Biochemist: The binder, an antibody Fv, covers a mostly helical, arginine-rich surface on the core-binding domain of the tyrosine recombinase XerC from Pediococcus pentosaceus.

The target is: MELISLFKQYLTVERQYSEKTVTAYLEDIDAFQKFLTDTGDKTDLLLVDRFDVNVYMSYLFDRHLARTSISRKVSALRSFYRFLV

The starting design is: VH: EVQLVESGGGLVQPGGSLRLSCAASGFTFSDDDMNWVRQAPGKGLEWVGEIGNKYADGTTHYAESVKGRFTISRDDSKNSLYLQMNSLKTEDTAVYYCAREVDELLAYFEGEPVEAPWGQGTTVTVSS VL: DIVMTQTPLSLSVTPGQPASISCKSSQSLKLHGFGNELNWVLQKPGQSPQRLIYEASNRDSGVPDRFSGSGSGTDFTLKISRVEAEDVGVYYCMQTFKLLTFGQGTKLEIK

This is the structural model for those sequences.
């Protein structure tokens, strides 16, 4: 079972988030992974460090995304890395 | 500038109910998980429960000692956090604080404060 | 549940001397990409708690630099390089990794 499928199950079953939130969080993780792939060699989400997260945050703010969209993306990232422990 | 102000405490008999409020200001309240923490006289700090931010659908979690008796809610339009306490027991006697769970990474990039001050608390006394 | 264990539970320190408080968690508090989810909180006599250190090592605004936090994973330390009379109170470590839990507290007194 791939990592994204396990995360979806965690959000749905353990955290009991709405389908809308689960879908949004999965899209947010996918976008982060695509960013890492497009901008660097780091495609393994398990190898992410604070520098990678800071660079992603700078990227999101430079593109002028809405604050609520950025807030949701940070919430999704924290949820994902809590799930991995 | 970040402020949390608790209110609604008082004297109540065992089995009674109280509703506590926490007024928040100086930060984007809806972005933060919020917690209730209590301190019985002469004792340490004890977590009571949490309510998630709007991205976590406001899901709640409770300490076993209060589960089924206490209910946390929030109103993001009023920057307010609430604790409904039912079936109160003498061991619920404490000073109750609300606590902000700051995401300092998000706060830094959004230009939000990282401060996490505690309020003065509100005292609940459960006594016959 | 994450259990937080503080040692010692009580300290008596001569002014100007160092103090050290240990905090151990039952599981790692390191959140990949973000850091260690461990705070230090001081409650002075008759006052509300106040945060001193966040993410294991970052001093809050207005906290003197004689306070320092260190550690990672499961082992964390708060050090006061030179204790002053105003430092008396109860020090708590607090994890924010999963919900909130507190250590038992360490009461610091001046000798």
């Amino acid at each position: 079972m791939e990592l994204i499928s396990l995360f979806k199950q965690y959000l749905t079953v353990e955290r009991q988030y709405s389908e809308k939130t689960v879908t949004a969080y999965l899209e947010d993780i996918d976008a982060f992974q695509k960013f890492l792939t497009d901008t660097g060699d780091k495609t393994d989400l398990l190898l992410v460090d604070r520098f990678d997260v800071n660079v992603y945050m700078s990227y999101l703010f430079d593109r002028h995304l809405a604050r609520t969209s950025i807030s949701r993306k940070v919430s999704a990232l924290r949820s994902f890395y809590r799930f991995l422990v | 500038e970040v402020q949390l102000v608790e209110s609604g405490g008082g004297l109540v008999q065992p089995g009674g109910s109280l509703r506590l409020s926490c007024a928040a200001s100086g930060f984007t309240f809806s972005d933060d998980d919020m917690n209730w923490v209590r301190q019985a006289p002469g004792k340490g700090l004890e977590w009571v429960g949490e309510i998630g931010n709007k991205y976590a659908d406001g899901t709640t979690h409770y300490a076993e000692s209060v589960k089924g008796r206490f209910t946390i809610s929030r109103d993001d339009s009023k920057n307010s956090l609430y604790l409904q306490m039912n079936s109160l027991k003498t061991e619920d006697t404490a000073v109750y604080y609300c606590a902000r769970e700051v995401d300092e990474l998000l706060a830094y990039f959004e230009g939000e404060p990282v401060e996490a001050p505690w309020g003065q608390g509100t005292t609940v006394t459960v006594s016959s | 549940d994450i259990v937080m264990t503080q040692t010692p539970l009580s300290l008596s320190v001569t002014p100007g001397q160092p103090a050290s408080i240990s905090c151990k968690s039952s599981q790692s508090l390191k959140l990949h990409g973000f850091g260690n989810e461990l705070n230090w909180v001081l409650q002075k006599p008759g006052q509300s708690p106040q945060r001193l250190i966040y993410e294991a090592s970052n001093r809050d605004s207005g906290v003197p630099d004689r306070f320092s936090g260190s550690g990672s994973g499961t082992d964390f330390t708060l050090k006061i390089s030179r204790v002053e009379a105003e430092d008396v109170g109860v020090y708590y470590c607090m994890q924010t990794f999963k919900l909130l839990t507190f250590g038992q507290g360490t009461k610091l007194e001046i000798k």

Structural biologist: Nothing here is measured; structures and binding effects alike are predictions. Numbering runs sequentially along each chain, and residues without a heavy-chain or light-chain label are the target's.

Biochemist: Heavy-chain T28 grazes R67, while light-chain H32 hydrogen-bonds to the L46 backbone and rests against L46 and Y81. How would binding shift with heavy-chain T28R plus light-chain H32F?

Structural biologist: It would probably not shift. The arginine brushes S71 and the phenylalanine keeps only Y81, suggesting the L46 bond is dispensable.

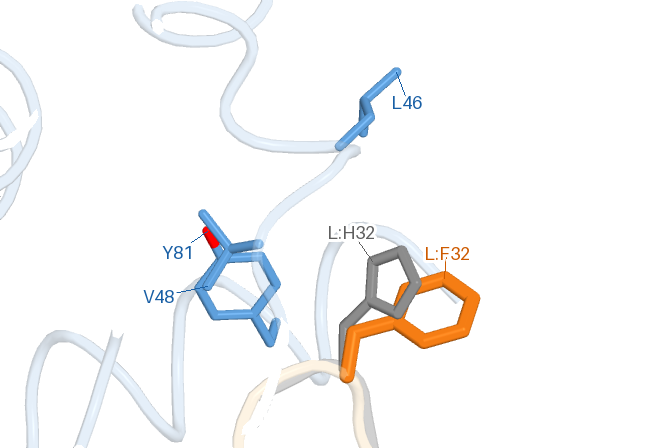
Light-chain H32F near L46, V48 and Y81, with the old side chain gray, the new orange and target residues blue. Only one of the repeated predictions is pictured each time, with dashes for its possible hydrogen bonds; some don't hold up in repeat predictions, and the text doesn't count them.

Biochemist: Light-chain L31 lies against R78, Y81 and R82. Which way does binding move with L31I?

Structural biologist: No change is predicted. Isoleucine loses R78 but keeps the other two, which apparently suffices.

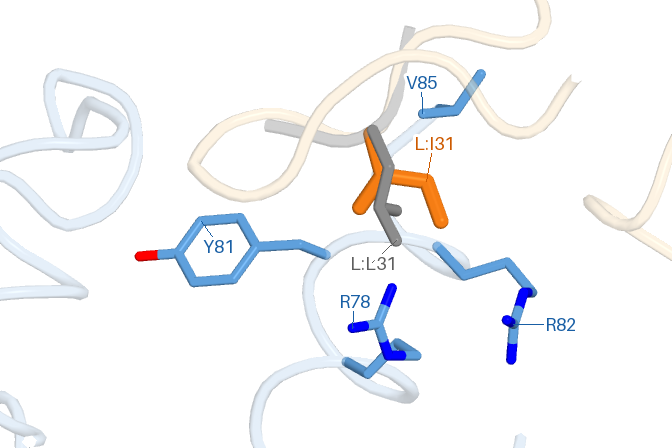
Light-chain L31I beside R78, Y81, R82 and V85.

Biochemist: Heavy-chain G52, in CDR-H2, makes no lasting contact. Is G52E an upgrade or a downgrade?

Structural biologist: A large predicted upgrade, giving the best design so far. Glutamate forms a salt bridge with R15 and a hydrogen bond with Y17, probably anchoring the loop where glycine cannot reach. Heavy-chain H61 also gains a bond to R15.

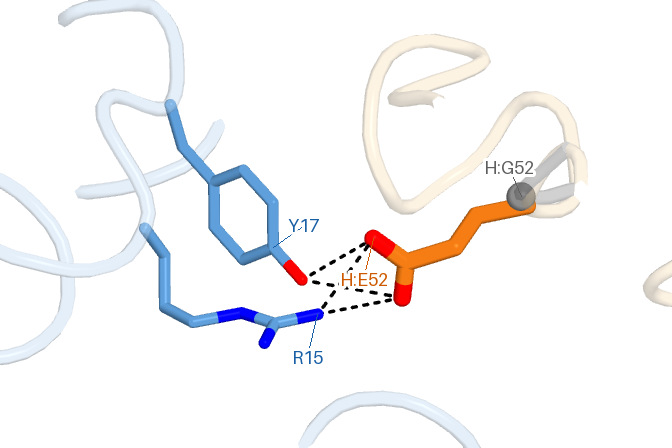
Heavy-chain G52E beside R15 and Y17.

Biochemist: In that design, heavy-chain D31 pairs with R67 and hydrogen-bonds to S71. Is D31I likely to reinforce the interaction?

Structural biologist: No, it is predicted to undermine it. Isoleucine only skims S71, and losing both polar links seems to outweigh contacts gained elsewhere.

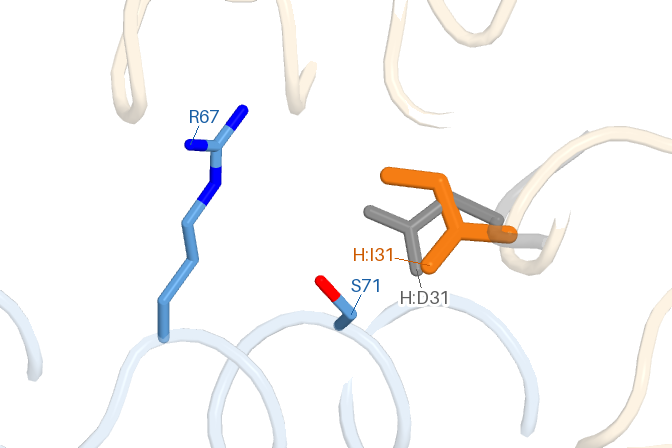
Heavy-chain D31I beside R67 and S71.

Biochemist: Light-chain F97 touches V85, and its backbone hydrogen-bonds to R82. How would binding shift with F97Y?

Structural biologist: It is expected to hold steady. The V85 contact goes, but the backbone bond stays.

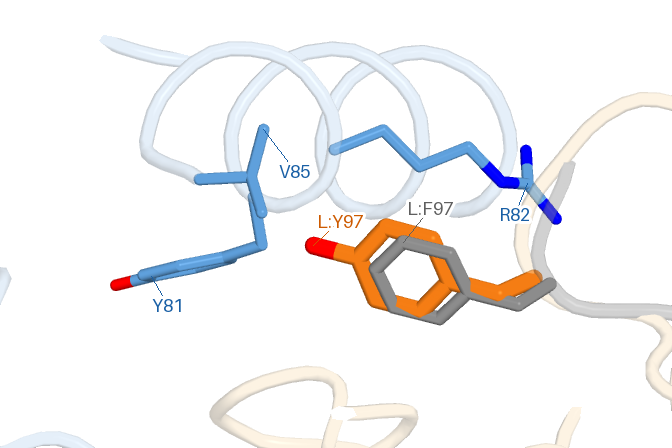
Light-chain F97Y near Y81, R82 and V85.

Biochemist: Heavy-chain E52 holds R15 and Y17. Which direction does E52Q take binding?

Structural biologist: Sharply downward, by prediction. Glutamine hydrogen-bonds to both but cannot form the salt bridge. Since the two side chains are nearly the same shape, charge is probably what counts.

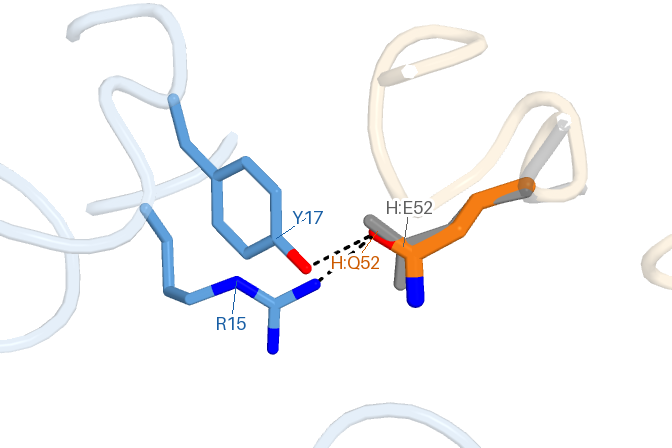
Heavy-chain E52Q beside R15 and Y17.

Biochemist: Heavy-chain E110 touches F61, pairs with R67 and bonds to S71; light-chain H32 meets the L46 backbone and Y81. Is heavy-chain E110F with light-chain H32R an upgrade or a downgrade?

Structural biologist: A predicted upgrade, and both carry forward. Phenylalanine nestles against F61, R67 and I70, while arginine keeps histidine's contacts and adds packing with L46 and V48. Broader nonpolar contact may help, but neither replacement can be credited alone.

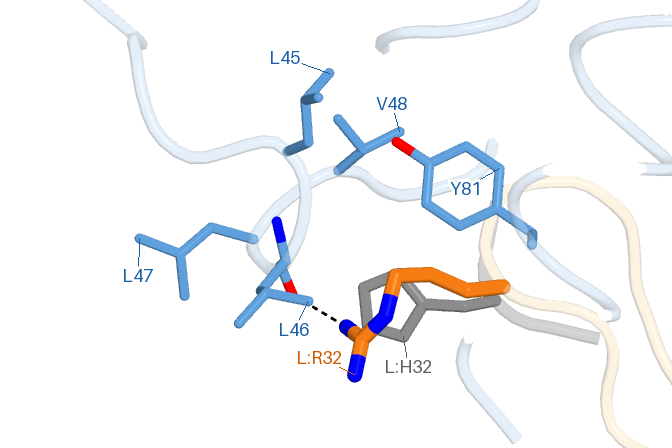
Light-chain H32R near L46, V48 and Y81.

Biochemist: Light-chain F97 now leans on R82 as well as V85. Would F97L reinforce the interaction?

Structural biologist: Yes, in the model, and it joins the best design so far. Leucine keeps V85 and the backbone bond to R82. No new contact explains the gain.

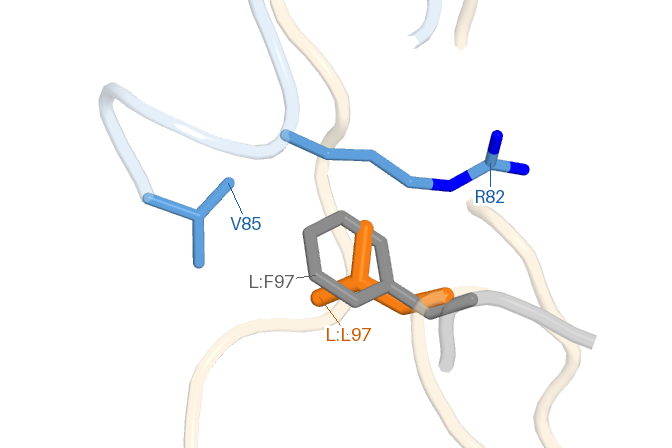
Light-chain F97L beside R82 and V85.

Biochemist: Heavy-chain F109, in CDR-H3, covers N54, M57 and F61. How would binding shift with F109N?

Structural biologist: No real shift is predicted. Asparagine still reaches M57 and F61, so the ring seems optional.

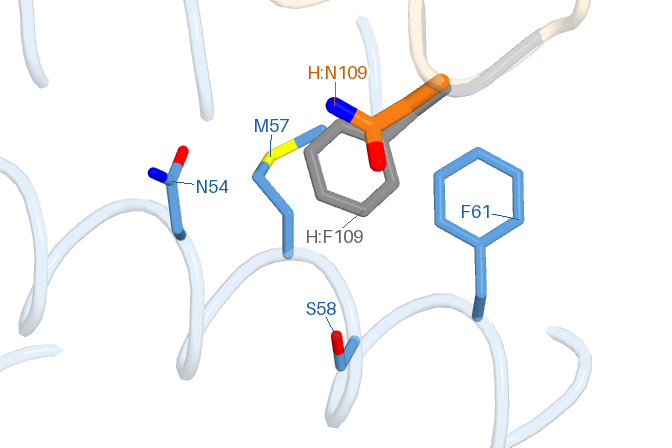
Heavy-chain F109N near N54, M57 and F61.

Biochemist: Heavy-chain D103 lies against R78 in a salt bridge. Which way does binding go with D103E?

Structural biologist: Neither way, as modelled. The longer acid touches V74 and preserves the bridge, probably doing the same job.

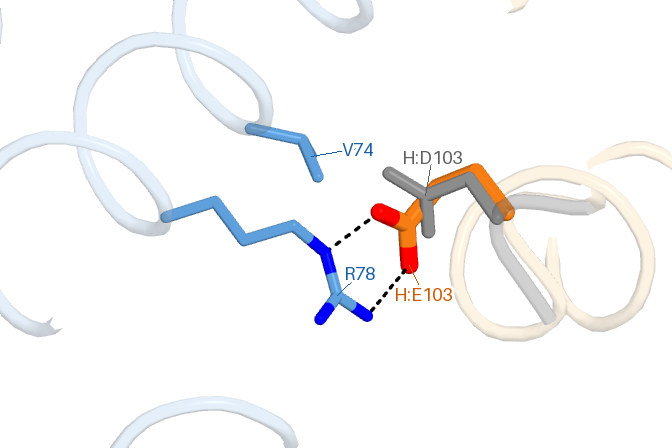
Heavy-chain D103E beside V74 and R78.

Biochemist: Heavy-chain L105 sits against M57 and V74. Is L105W an upgrade or a downgrade?

Structural biologist: A predicted downgrade. Tryptophan trades V74 for N54, and hydrogen bonds to R67 and Y25 disappear elsewhere, as though its bulk displaces the heavy chain.

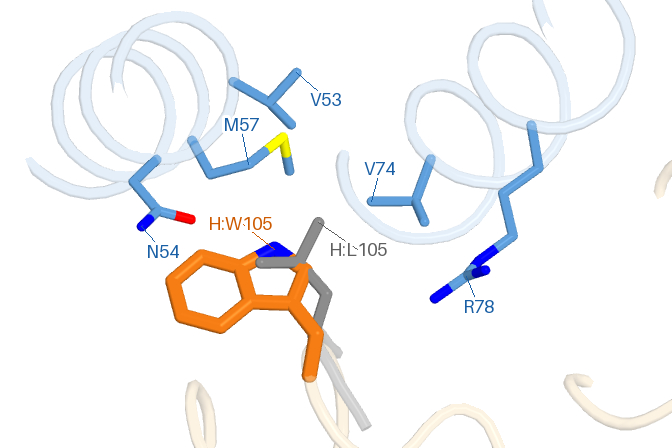
Heavy-chain L105W near N54, M57 and V74.

Biochemist: Heavy-chain E52 still pairs with R15 and bonds to Y17. Is E52W likely to reinforce binding?

Structural biologist: No, binding is expected to weaken. Tryptophan rests on Y17 but makes neither polar link, so packing apparently cannot substitute for charge.

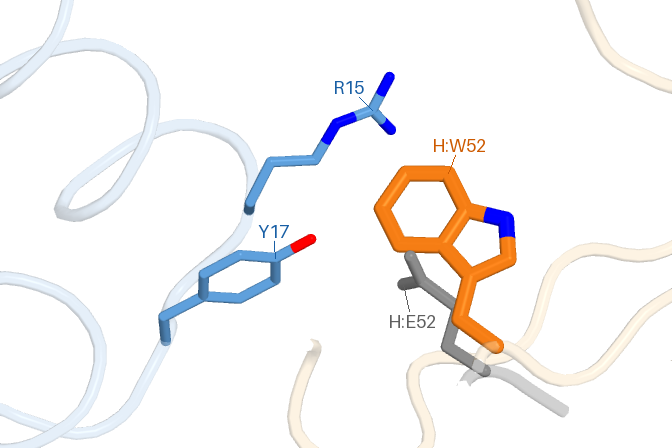
Heavy-chain E52W beside R15 and Y17.

Biochemist: Heavy-chain N53 grazes S75, and light-chain R32 contacts Y81 and L46, bonding to the latter's backbone. How would heavy-chain N53S plus light-chain R32K shift binding?

Structural biologist: The prediction stays level. Serine makes no lasting contact, and lysine loses the bond but keeps the packing, which may be enough.

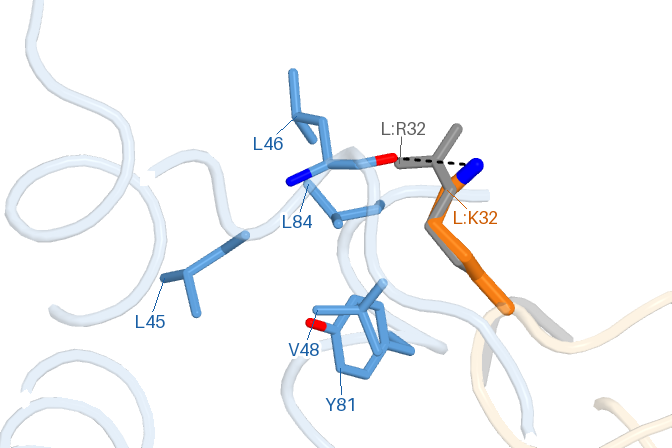
Light-chain R32K near L46, V48 and Y81.

Biochemist: Light-chain G33 lightly brushes V48, D49, R50 and V53. Which direction does G33A take binding?

Structural biologist: Downward, by prediction. Alanine gains packing with V48, D49 and Y81 and a backbone bond to R50, yet heavy-chain contacts with R67, S71 and T21 are lost. The added methyl may tilt the binder.

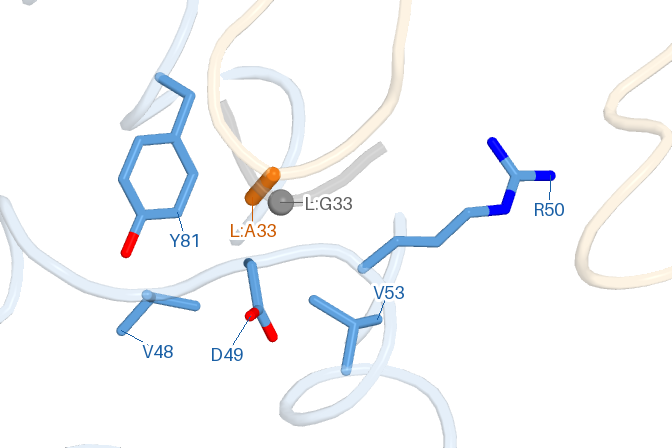
Light-chain G33A near V48, D49, R50 and Y81.

Biochemist: Light-chain T96 scarcely reaches R82. Is T96Q an upgrade or a downgrade?

Structural biologist: Neither; a predicted sideways move. Glutamine also only grazes R82, so the position seems peripheral.

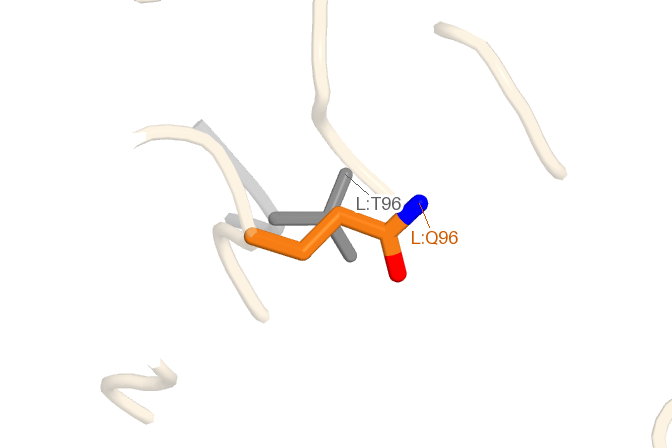
Light-chain T96Q, with no target residue close enough to draw.

Biochemist: Heavy-chain D103 pairs with R78, and heavy-chain L105 meets M57 and V74. Would a trial of D103F with L105F reinforce the interaction?

Structural biologist: No, it is expected to weaken. The first ring contacts V74 and R78, the second R50, V53, N54 and M57. The original salt bridge and several hydrogen bonds go, although other heavy-chain acids pick up R78 and R82. Crowding is plausible, but either replacement could be responsible.

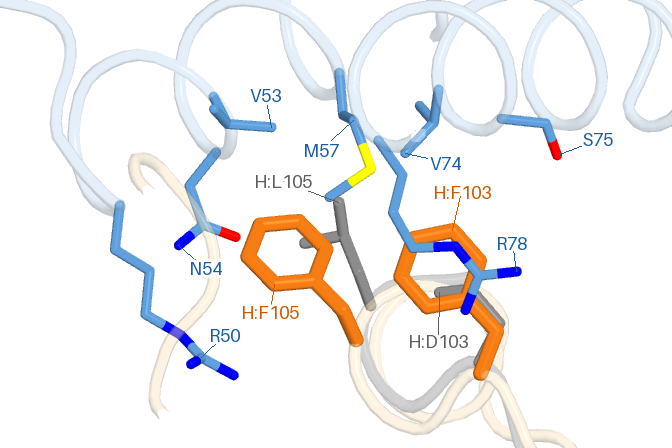
Heavy-chain D103F and L105F near V53, M57, V74 and R78.

Biochemist: Light-chain F34 tucks against V53, L77 and R78, its backbone bonding to R50. Which way does binding move with F34E?

Structural biologist: Steeply downward, in the model. Only the R78 contact survives. Despite the nearby arginines, V53 and L77 form a nonpolar patch that probably suits a ring far better than a charge.

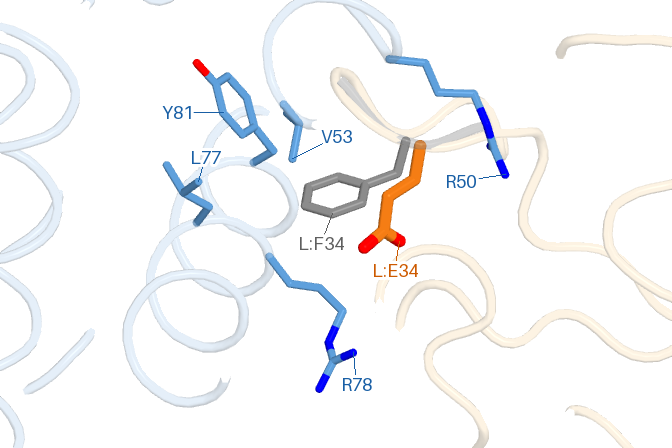
Light-chain F34E near R50, V53, L77 and R78.

Biochemist: Heavy-chain N53 just skims S75. Is N53S alone an upgrade or a downgrade?

Structural biologist: Neither, by prediction. Serine has no stable contact, and there is probably little to lose.

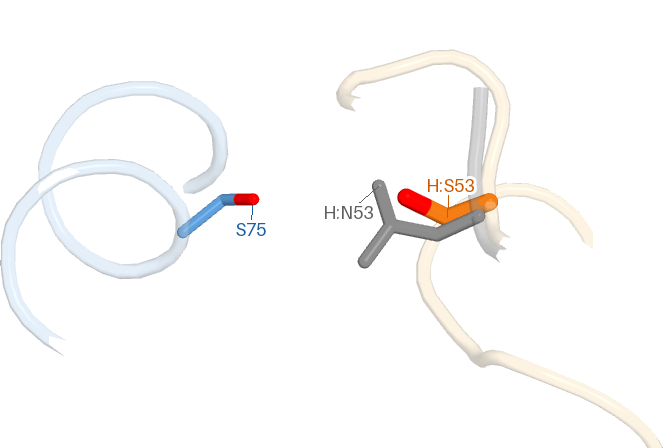
Heavy-chain N53S near S75.

Biochemist: Which design comes out best overall?

Structural biologist: The one carrying heavy-chain G52E and E110F with light-chain H32R and F97L, predicted to bind far better than the start.

Its sequence is: VH: EVQLVESGGGLVQPGGSLRLSCAASGFTFSDDDMNWVRQAPGKGLEWVGEIENKYADGTTHYAESVKGRFTISRDDSKNSLYLQMNSLKTEDTAVYYCAREVDELLAYFFGEPVEAPWGQGTTVTVSS VL: DIVMTQTPLSLSVTPGQPASISCKSSQSLKLRGFGNELNWVLQKPGQSPQRLIYEASNRDSGVPDRFSGSGSGTDFTLKISRVEAEDVGVYYCMQTLKLLTFGQGTKLEIK

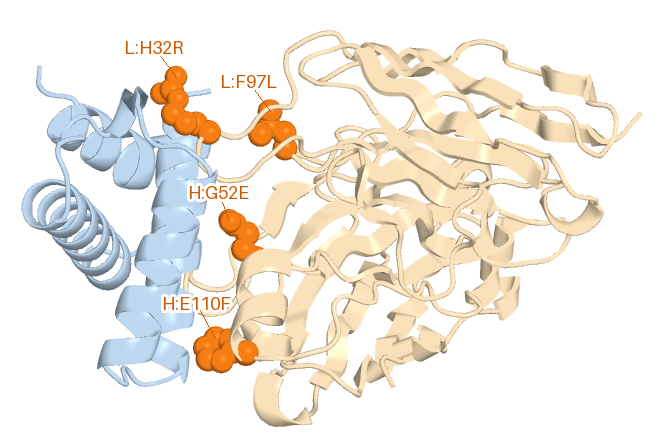
The final complex, with the target pale blue, the binder pale orange and side chains that differ from the start as orange spheres.

Biochemist: So what does this target want from a binder?

Structural biologist: The predictions favor acids at particular arginines: above all heavy-chain E52 at R15, and also heavy-chain D31 at R67. Either acid serves at heavy-chain 103, facing R78. Nonpolar patches call for hydrophobic side chains of suitable size, notably light-chain F34 against V53 and L77, heavy-chain L105 against M57 and V74, and light-chain L97 beside V85. Heavy-chain F110 and light-chain R32 are favored as a pair.

The predictions argue against removing the charge at heavy-chain 31 or 52, putting an acid at light-chain 34, enlarging light-chain G33 or placing a bulky ring at heavy-chain 105. Extra local contacts can come at the expense of the fit elsewhere.